The starting design is a 63-residue minibinder with two helices. Its long first helix lies across a largely helical target, an RNA polymerase sequence from Ornithinimicrobiaceae (possibly a single domain), while its opening loop, connecting loop and second helix extend the interface. All structures and outcomes here are computed predictions, and none has been tested by experiment.

Target sequence: MRSTHEQEFAEFFDSSSPRLLSAAWMLTGDGHVAEELVQEALARTYARWGRVRRGNPAAYTRRTIVNLHTDRWRKRRREVLTDTVPERPTADDPLSVDLVRALARLPRRERECVVLRHYLDLSEAETARTLGVGVGSVKKYAMNGRRALRELLEGVESHD

Starting binder: MRRFEPPDTREGYREYLRELRRDQSGAMIEEFDDLERLILRGADLDDEEAAERFRRLRAARRR

Predicted structure:
């Protein structure tokens, strides 16, 4: 029999997992990596549930996903600089390949701001807090990201 | 899965998320397509107007 705290976490887990998974998929370009990030973030949220439930568990979990993504991105960056490692979106999702491929080609901050601002519908201020950047930068990154995405998507001839 | 019981292991969490992605991939792909469509048509919008446009499209689809 679950406690009240465990029941609250179960509801949070169930309600938040689909959007967290989609956001992580867009950030990483790989559905399997997205599963790993969301799993780890939710496990960390559960481990701290007594404290986190009193604040904003969605914000905590999102911030954890972004931190995990950043750590993975830094590791892959080092590997690319020291070796020729192809950067490839996952093949598991052919219908969304164009958007996911385009997002993967954006600078990290632009990709992050587009996903957080427009997919997750975070305010500019909440996006800034989640990423650890200035609010003015969020507006610029999001606009630059949208424009860059449009150019990349318009360059896909099979799209039409 | 109307009633959710969370897994008690990290492997269980991962398996649940894998099944979720498989079972709901169509809906997730539709959301990706919505964002793509709004990017193609609204990239130059003011940041708040772009956010409102995406919000309206998402709400209309869920009706």
């Amino acid at each position: 029999m679950r406690s009240t705290h465990e029941q609250e976490f179960a509801e949070f887990f169930d309600s938040s997992s689909p959007r967290l998974l989609s956001a992580a998929w867009m950030l990483t370009g790989d559905g399997h990596v997205a599963e790993e990030l969301v799993q780890e973030a939710l496990a960390r949220t559960y481990a701290r549930w007594g404290r986190v439930r009193r604040g904003n568990p969605a914000a905590y979990t999102r911030r954890t996903i972004v931190n995990l993504h950043t750590d993975r991105w830094r590791k892959r960056r080092r590997e690319v600089l020291t070796d020729t490692v192809p950067e490839r979106p996952t093949a598991d999702d052919p219908l969304s390949v164009d958007l996911v491929r385009a997002l993967a080609r954006l600078p990290r901050r632009e990709r992050e701001c587009v996903v957080l601002r427009h997919y997750l519908d975070l305010s500019e201020a909440e996006t800034a807090r989640t990423l650890g950047v200035g609010v003015g930068s969020v507006k610029k990154y999001a606009m630059n990201g949208r424009r860059a995405l449009r150019e990349l998507l318009e360059g896909v001839e099979s799209h039409d | 899965m109307r009633r959710f019981e969370p897994p008690d292991t990290r492997e269980g969490y991962r398996e649940y998320l894998r099944e979720l992605r498989r079972d709901q991939s169509g809906a997730m792909i539709e959301e990706f397509d919505d964002l793509e469509r709004l990017i193609l048509r609204g990239a130059d919008l003011d940041d708040e107007e772009a956010a409102e446009r995406f919000r309206r499209l998402r709400a209309a689809r869920r009706r």

Residues belong to the binder unless marked as the target's. Helix 1 runs from the surface around target Phe13 and Gln39, past target Trp25, to target Leu153. The connecting loop meets target Arg146, Arg147 and Arg150, and helix 2 sits beside target Arg117 and His118. Each design is made from the best one so far, called the parent, and compared with it.

Design 1 is p.Pro6Ile + p.Phe32Gln + p.Leu40Ile. In the parent, Pro6 touches target Arg2 and Ala10, Phe32 lies among target Ser22, Trp25, Met26 and Val100, and Leu40 meets target Leu153. Predicted affinity is about unchanged, and the parent stays. Ile6 reaches target Glu6, Phe9 and Tyr46, and Ile40 keeps the leucine's contact. Gln32 hydrogen-bonds to target Ser22 but gives up much of the ring's packing, so gains and losses may cancel.

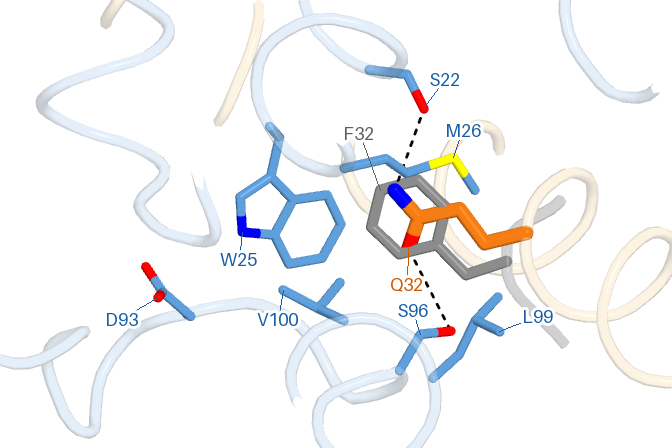
The p.Phe32Gln site, with the old side chain in gray, the new one in orange, and target residues including Ser22, Trp25 and Met26 in blue. Here and below, any dashes link polar atoms that lie close in one sampled model; some don't hold up in repeat predictions, and the text doesn't count them.

Design 2, p.Phe4Ala + p.Ala43Gln + p.Asp44Tyr, edits two loops. Phe4 rests on target Ala10, Phe13 and Asp14, Ala43 makes a backbone hydrogen bond to target Arg146, and Asp44 forms salt bridges with target Arg147 and Arg150. It ranks far lower. The binder cannot be placed reliably, so the loss of a ring and of a charge suited to the arginines is only a possible explanation.

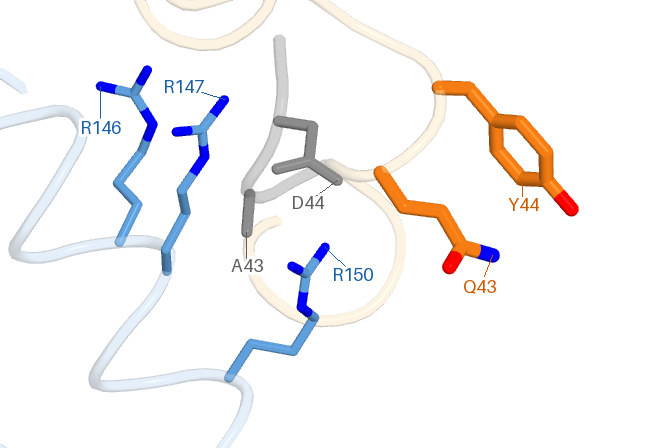
The edits p.Ala43Gln + p.Asp44Tyr, laid onto the parent's pose beside target Arg146, Arg147 and Arg150.

Design 3 carries p.Arg10Leu + p.Leu40Ser + p.Asp47Glu. Arg10 pairs with target Glu40, Leu40 touches target Leu153, and Asp47 in helix 2 pairs with target Arg117 and Arg146. Predicted affinity falls steeply. The pose shifts, with Leu10 against target Tyr46, Ser40 only grazing the target, and Glu47 keeping just the bridge to target Arg117. Losing salt bridges at both ends of the interface probably contributes.

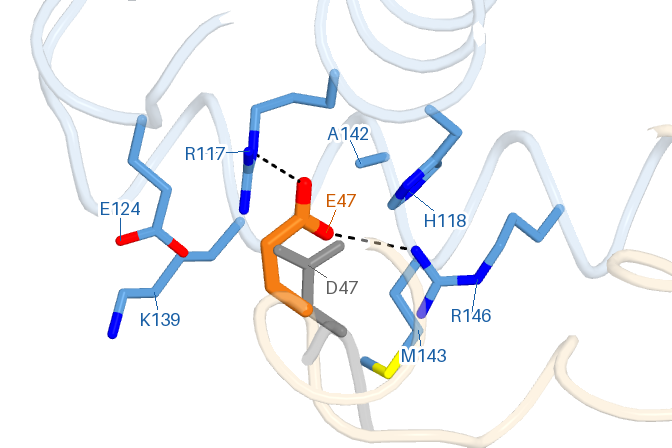
The p.Asp47Glu site with target Arg117, Glu124 and Arg146.

Design 4 changes helix 1 with p.Tyr13Trp + p.Leu17Lys + p.Glu36Ala. Tyr13 contacts target Phe13, Gln39 and Ala43, Leu17 sits on target Val38 and Gln39, and Glu36 lies near the like-charged target Asp98. The result ranks far below the parent. Trp13 loses target Phe13, Lys17 turns to target Glu35, and Ala36 touches target Leu95. A charge in the leucine's hydrophobic seat may outweigh any relief from repulsion.

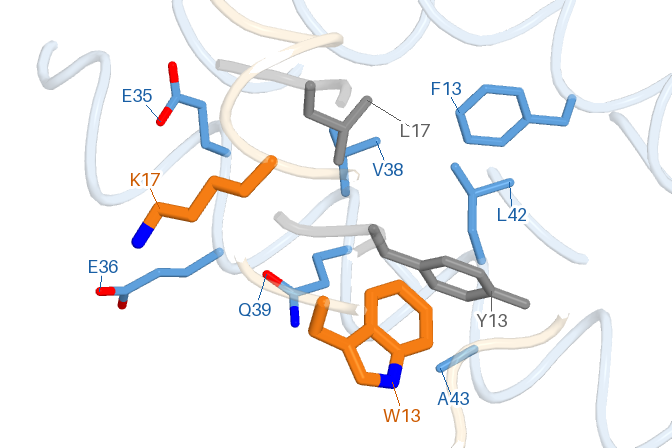
The edits p.Tyr13Trp + p.Leu17Lys near target Phe13, Glu35, Val38 and Gln39.

Design 5 is p.Leu17His + p.Gln24Val + p.Ala51Tyr. While Leu17 lies against target Val38 and Gln39, Gln24 only brushes target Pro18, as Ala51 does target Arg117 and His118. Predicted affinity falls sharply, and no dependable pose emerges. Histidine may be too polar for position 17, but there are no contacts to check this against.

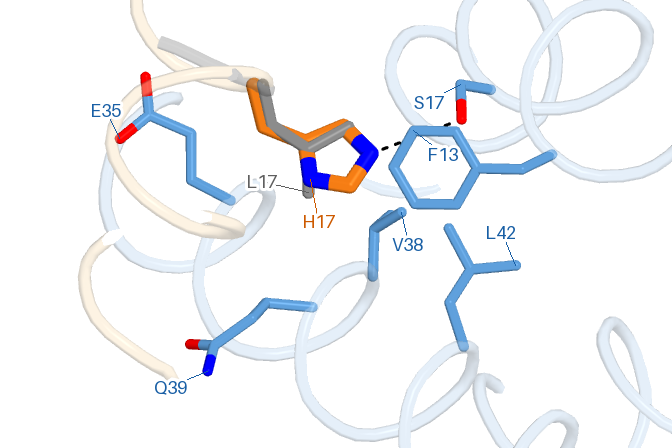
The p.Leu17His site with target Phe13, Val38, Gln39 and Leu42.

Design 6 combines p.Glu5Arg + p.Tyr13Trp + p.Ala51Thr. Glu5 and Ala51 hardly reach the target, whereas Tyr13 sits against target Phe13, Gln39 and Ala43. This design ranks lower. Trp13 spreads onto target Phe9, Leu42 and Tyr46, and Thr51 hydrogen-bonds to target His118 and the backbone of target Arg117. These added contacts do not explain the fall.

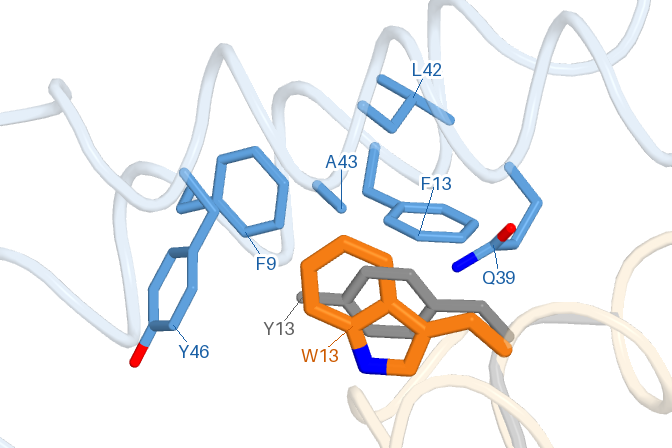
The p.Tyr13Trp site among target Phe9, Phe13, Leu42 and Tyr46.

Design 7, p.Leu40Ala + p.Ala43Ser + p.Asp44Met, alters the end of helix 1 and the loop after it. Leu40 touches target Leu153, while Ala43 and Asp44 together engage target Arg146, Arg147 and Arg150. It ranks much lower, and its placement is uncertain. Shortening the leucine and removing the arginines' acidic partner could both matter.

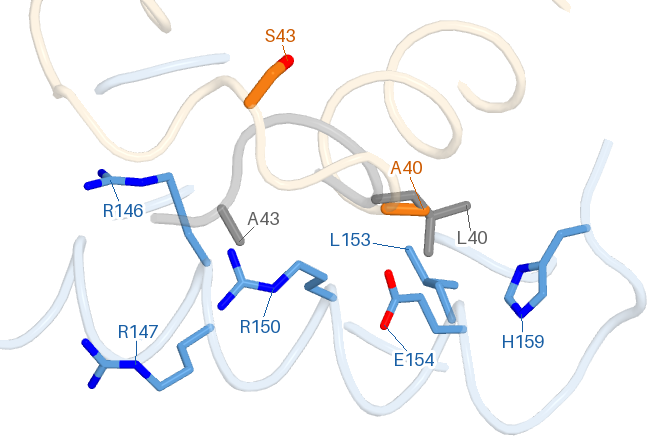
The edits p.Leu40Ala + p.Ala43Ser near target Arg146, Arg150 and Leu153.

Design 8 is p.Arg10Pro + p.Ala43Gly + p.Ala50Gln. Arg10 pairs with target Glu40, and both alanines lie against target Arg146. Predicted affinity falls. Gln50 keeps its contact, but Pro10 loses the salt bridge, Gly43 loses the backbone hydrogen bond, and Asp44 parts from target Arg147. Glycine may loosen the loop, and proline may disturb the helix.

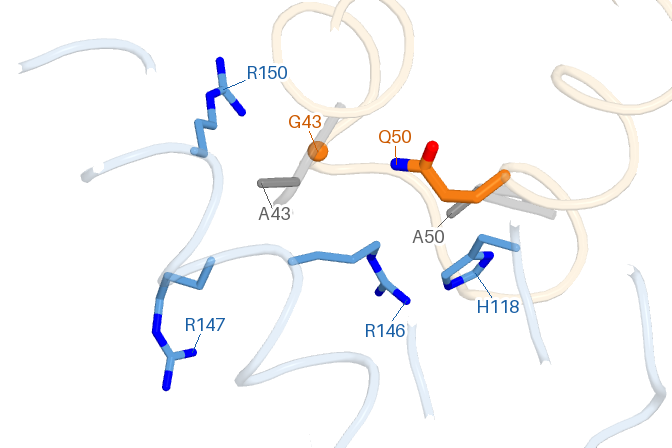
The edits p.Ala43Gly + p.Ala50Gln with target His118, Arg146, Arg147 and Arg150.

Design 9 makes p.Glu31Ile + p.Asp44Glu + p.Ala50Leu. Glu31 hydrogen-bonds to target Tyr119, Asp44 bridges to target Arg147 and Arg150, and Ala50 touches target Arg146. A large fall in predicted affinity follows, with no trustworthy pose. The isoleucine side chain cannot keep the hydrogen bond, and glutamate may be too long for the loop site, though both ideas are conjecture.

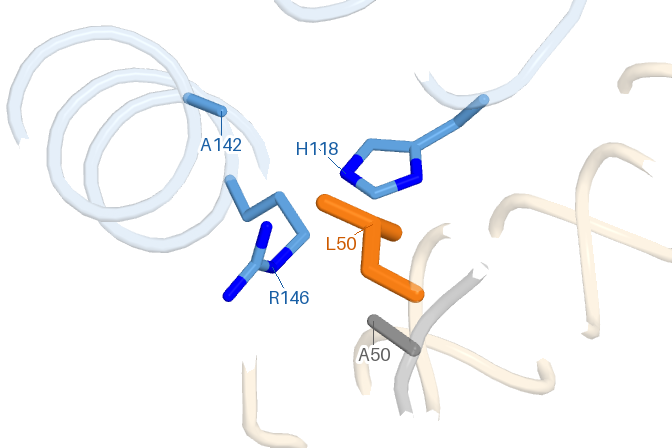
The edit p.Ala50Leu, laid onto the parent's pose beside target His118, Ala142 and Arg146.

Design 10 is p.Leu17Phe + p.Arg21Tyr + p.Asp47Glu. Leu17 meets target Val38 and Gln39, Arg21 lies on target Trp25 while pairing with target Glu35 and Asp92, and Asp47 pairs with target Arg117 and Arg146. It ranks far lower. Both new rings find hydrophobic partners, but position 21 loses its salt bridges and Glu47 lets go of target Arg146. The extra packing apparently cannot replace those charge pairs.

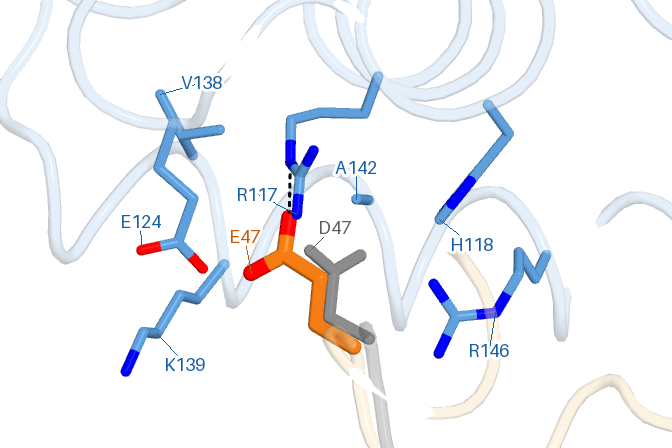
The p.Asp47Glu site with target Arg117, Glu124, Lys139 and Arg146.

Design 11 carries p.Leu20Ala + p.Glu48Asp + p.Arg58Ile. Leu20 covers target Ser17 and Pro18, Glu48 pairs with target Arg117, and Arg58 is near the like-charged target Arg19. Predicted affinity falls a long way. Asp48 keeps the bridge, but neither Ala20 nor Ile58 holds a lasting contact. Lost leucine packing is a plausible cause, though it is not tested alone.

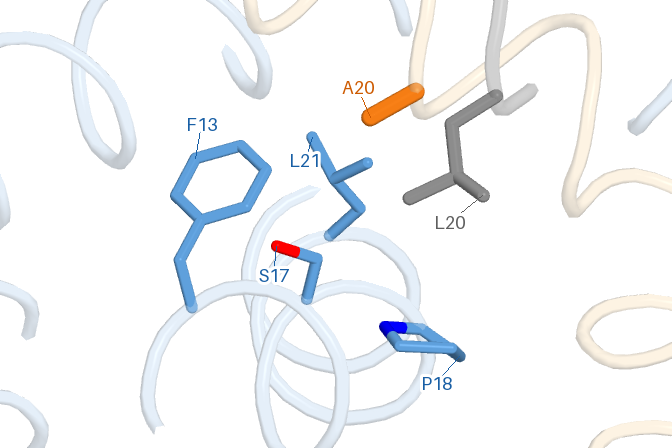
The p.Leu20Ala site with target Phe13, Ser17, Pro18 and Leu21.

Design 12 is p.Ala43Lys + p.Ala50Tyr + p.Phe54Gln. Both alanines contact target Arg146, and Phe54 leans on target His118. The design ranks lower. Tyr50 and Gln54 make no sustained contact, Lys43 only skims target Arg150, and Asp44 loses its salt bridges. A positive charge facing the target's arginines may push the loop away.

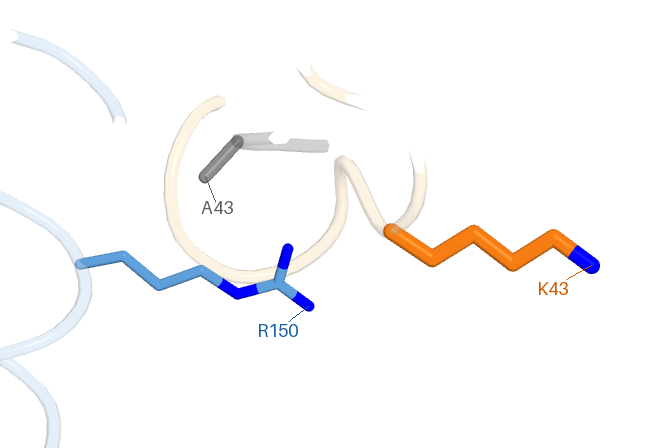
The edit p.Ala43Lys near target Arg150, with the parent laid onto the new pose.

Design 13 brings p.Arg18Asn + p.Met28Gln + p.Arg58Tyr. Arg18 touches target Glu35, Met28 nestles among target Pro18, Leu21 and Trp25, and Arg58 is close to target Arg19. Predicted affinity falls heavily. The pose is too uncertain to read, although a polar glutamine would seem a poor match for the methionine's hydrophobic surroundings.

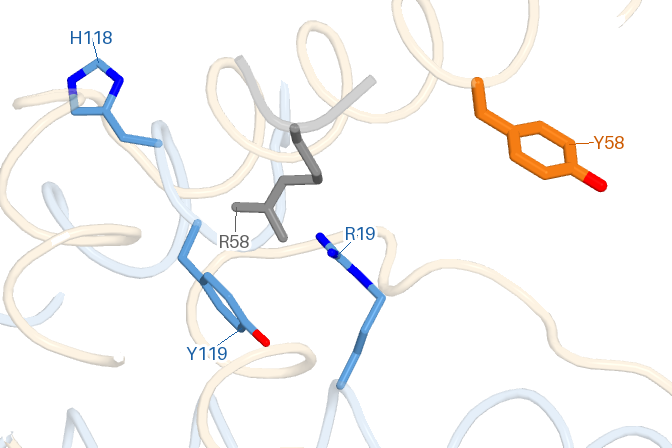
The edit p.Arg58Tyr, laid onto the parent's pose beside target Arg19, His118 and Tyr119.

Design 14 is p.Tyr13Trp + p.Glu48Asp + p.Ala50Phe. Tyr13 contacts target Phe13, Gln39 and Ala43, Glu48 pairs with target Arg117 near the like-charged target Glu124, and Ala50 touches target Arg146. Predicted affinity rises, and all three edits pass into the new parent. Trp13 keeps the tyrosine's partners and adds target Phe9, Leu42 and Tyr46. Asp48 holds its bridge without the nearby repulsion, and Phe50 adds target His118. Each could help, but Trp13 and Asp48 also occur in lower-ranking designs, so the credit belongs to the combination.

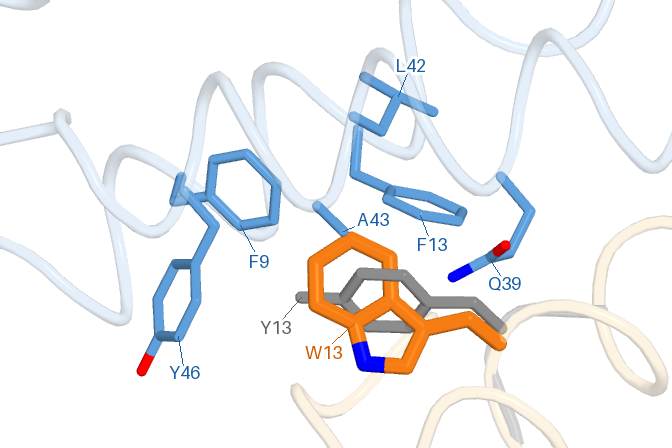
The p.Tyr13Trp site with target Phe9, Phe13, Gln39, Leu42, Ala43 and Tyr46.

Design 15 makes p.Arg21Met + p.Asp48Asn + p.Phe50Ala. In this parent, Arg21 pairs with target Glu35 and Asp93, Asp48 pairs with target Arg117, and Phe50 spans target His118 and Arg146. It ranks far lower. Met21 touches target Leu21 and Leu95, Asn48 trades its salt bridge for a hydrogen bond, and Ala50 loses target His118. The missing charges and ring may all contribute.

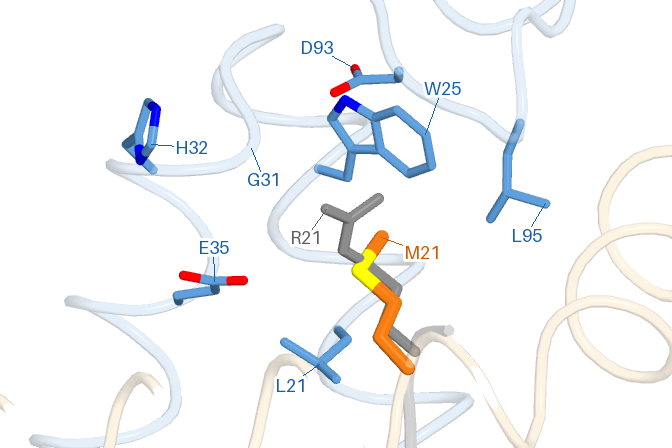
The p.Arg21Met site with target Leu21, Trp25, Glu35, Asp93 and Leu95.

Design 16 is p.Pro6Ile + p.Leu40Ile + p.Gly42Glu. Pro6 now only brushes target Glu6 and Ala10, Leu40 meets target Leu153 and Glu154, and Gly42 has no regular target partner. It ranks higher and becomes the parent. Ile6 settles against target Glu6, Phe9 and Tyr46, Ile40 stays on target Leu153, and Glu42 makes no lasting contact. Ile6 may improve hydrophobic packing, and Glu42 may steady the end of helix 1. Both isoleucines gave no net gain in design 1, where the parent and the third edit differed.

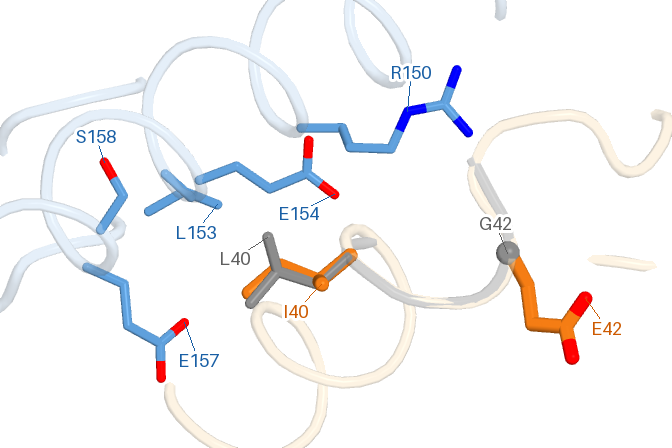
The edits p.Leu40Ile + p.Gly42Glu with target Arg150, Leu153 and Glu154.

Design 17 carries p.Arg14Lys + p.Arg21Asn + p.Leu35Val. Arg14 grazes target Gln39, Arg21 bridges to target Glu35 and Asp92, and Leu35 touches target Leu99. Predicted affinity falls. Lys14 and Val35 keep those partners, while Asn21 hydrogen-bonds to target Trp25 and Glu35. Neutral hydrogen bonds are probably a weaker match for this acidic patch than arginine's salt bridges.

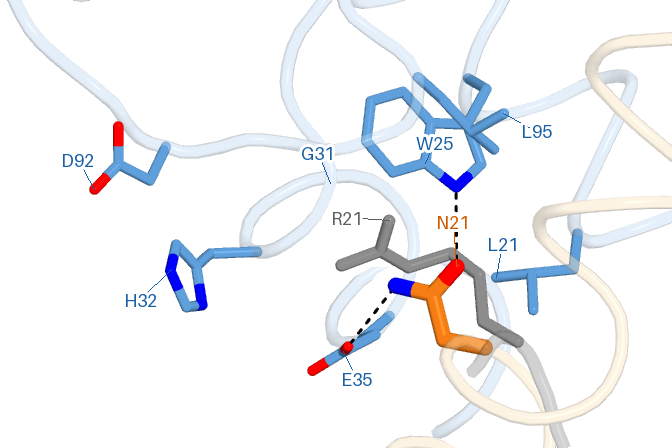
The p.Arg21Asn site with target Trp25, Glu35 and Asp92.

Design 18 is p.Phe4His + p.Leu20Gln + p.Asp47Tyr. Phe4 rests on target Phe9, Ala10 and Phe13, Leu20 covers target Ser17, Pro18 and Leu21, and Asp47 pairs with target Arg146. The result ranks lower. His4 and Gln20 largely disengage, while Tyr47 exchanges the bridge for hydrogen bonds to the backbone of target Lys139 and Lys140. These seem insufficient to offset the lost packing and charge.

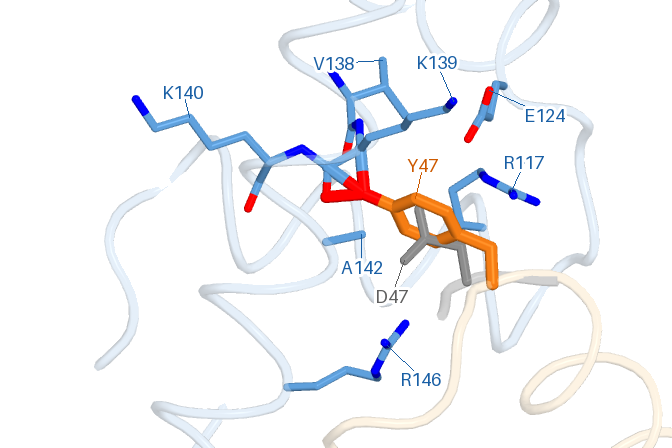
The p.Asp47Tyr site with target Arg117, Lys139, Lys140 and Arg146.

Design 19 combines p.Leu45Phe + p.Asp47Glu + p.Arg55Lys. Target Arg146 is held by the backbone of Leu45 and the charge of Asp47, and Arg55 pairs with target Asp121. Predicted affinity falls sharply. Phe45 loses the hydrogen bond, Glu47 pairs with target Arg117 instead, and Lys55 loses its bridge. Keeping a charge may not be enough when the side chain's reach changes.

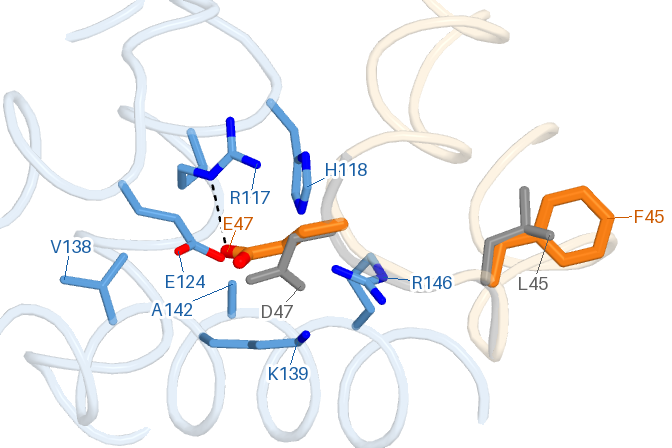
The edits p.Leu45Phe + p.Asp47Glu with target Arg117, His118, Glu124 and Arg146.

The best overall is design 16, which carries p.Pro6Ile + p.Tyr13Trp + p.Leu40Ile + p.Gly42Glu + p.Glu48Asp + p.Ala50Phe. It ranks far higher than the start, and its interface is predicted with confidence.

Final binder: MRRFEIPDTREGWREYLRELRRDQSGAMIEEFDDLERLIIREADLDDDEFAERFRRLRAARRR

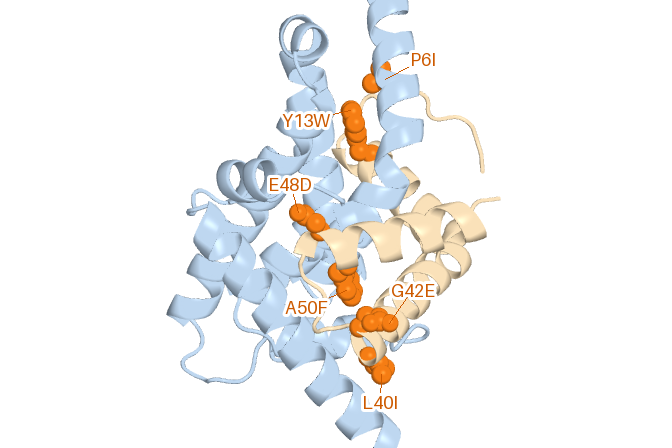
The whole final complex, with the target in pale blue, the binder in pale orange, and side chains that differ from the start as orange spheres.

For this target, the predictions favor hydrophobic packing along the opening loop and helix 1, flanked by well-placed charges. Because the edits came in groups, preferences at single positions are inferences. Phe4, Ile6 and a large aromatic ring at position 13 cover the patch around target Phe9, Phe13 and Tyr46. Leu17, Leu20, Met28 and Phe32 continue the nonpolar strip past target Leu21 and Trp25, and Ile39 and Ile40 finish it at target Leu149 and Leu153.

The favored charges are arginine at position 21, facing target Glu35 and Asp92, and aspartate at positions 44, 47 and 48, facing the target's arginines. Arg10 and Arg55 add bridges to target Glu40 and Asp121. The connecting loop does best with Ala43 and Leu45, whose backbones hold target Arg146, and Phe50 fits against target His118 and Arg146.

Designs tend to rank lower when they put polar or smaller residues in the hydrophobic strip, neutralize position 21, or replace Ala43 or Asp44. Even conservative edits call for care: every design with glutamate at position 47 loses the salt bridge to target Arg146 and has far lower predicted affinity.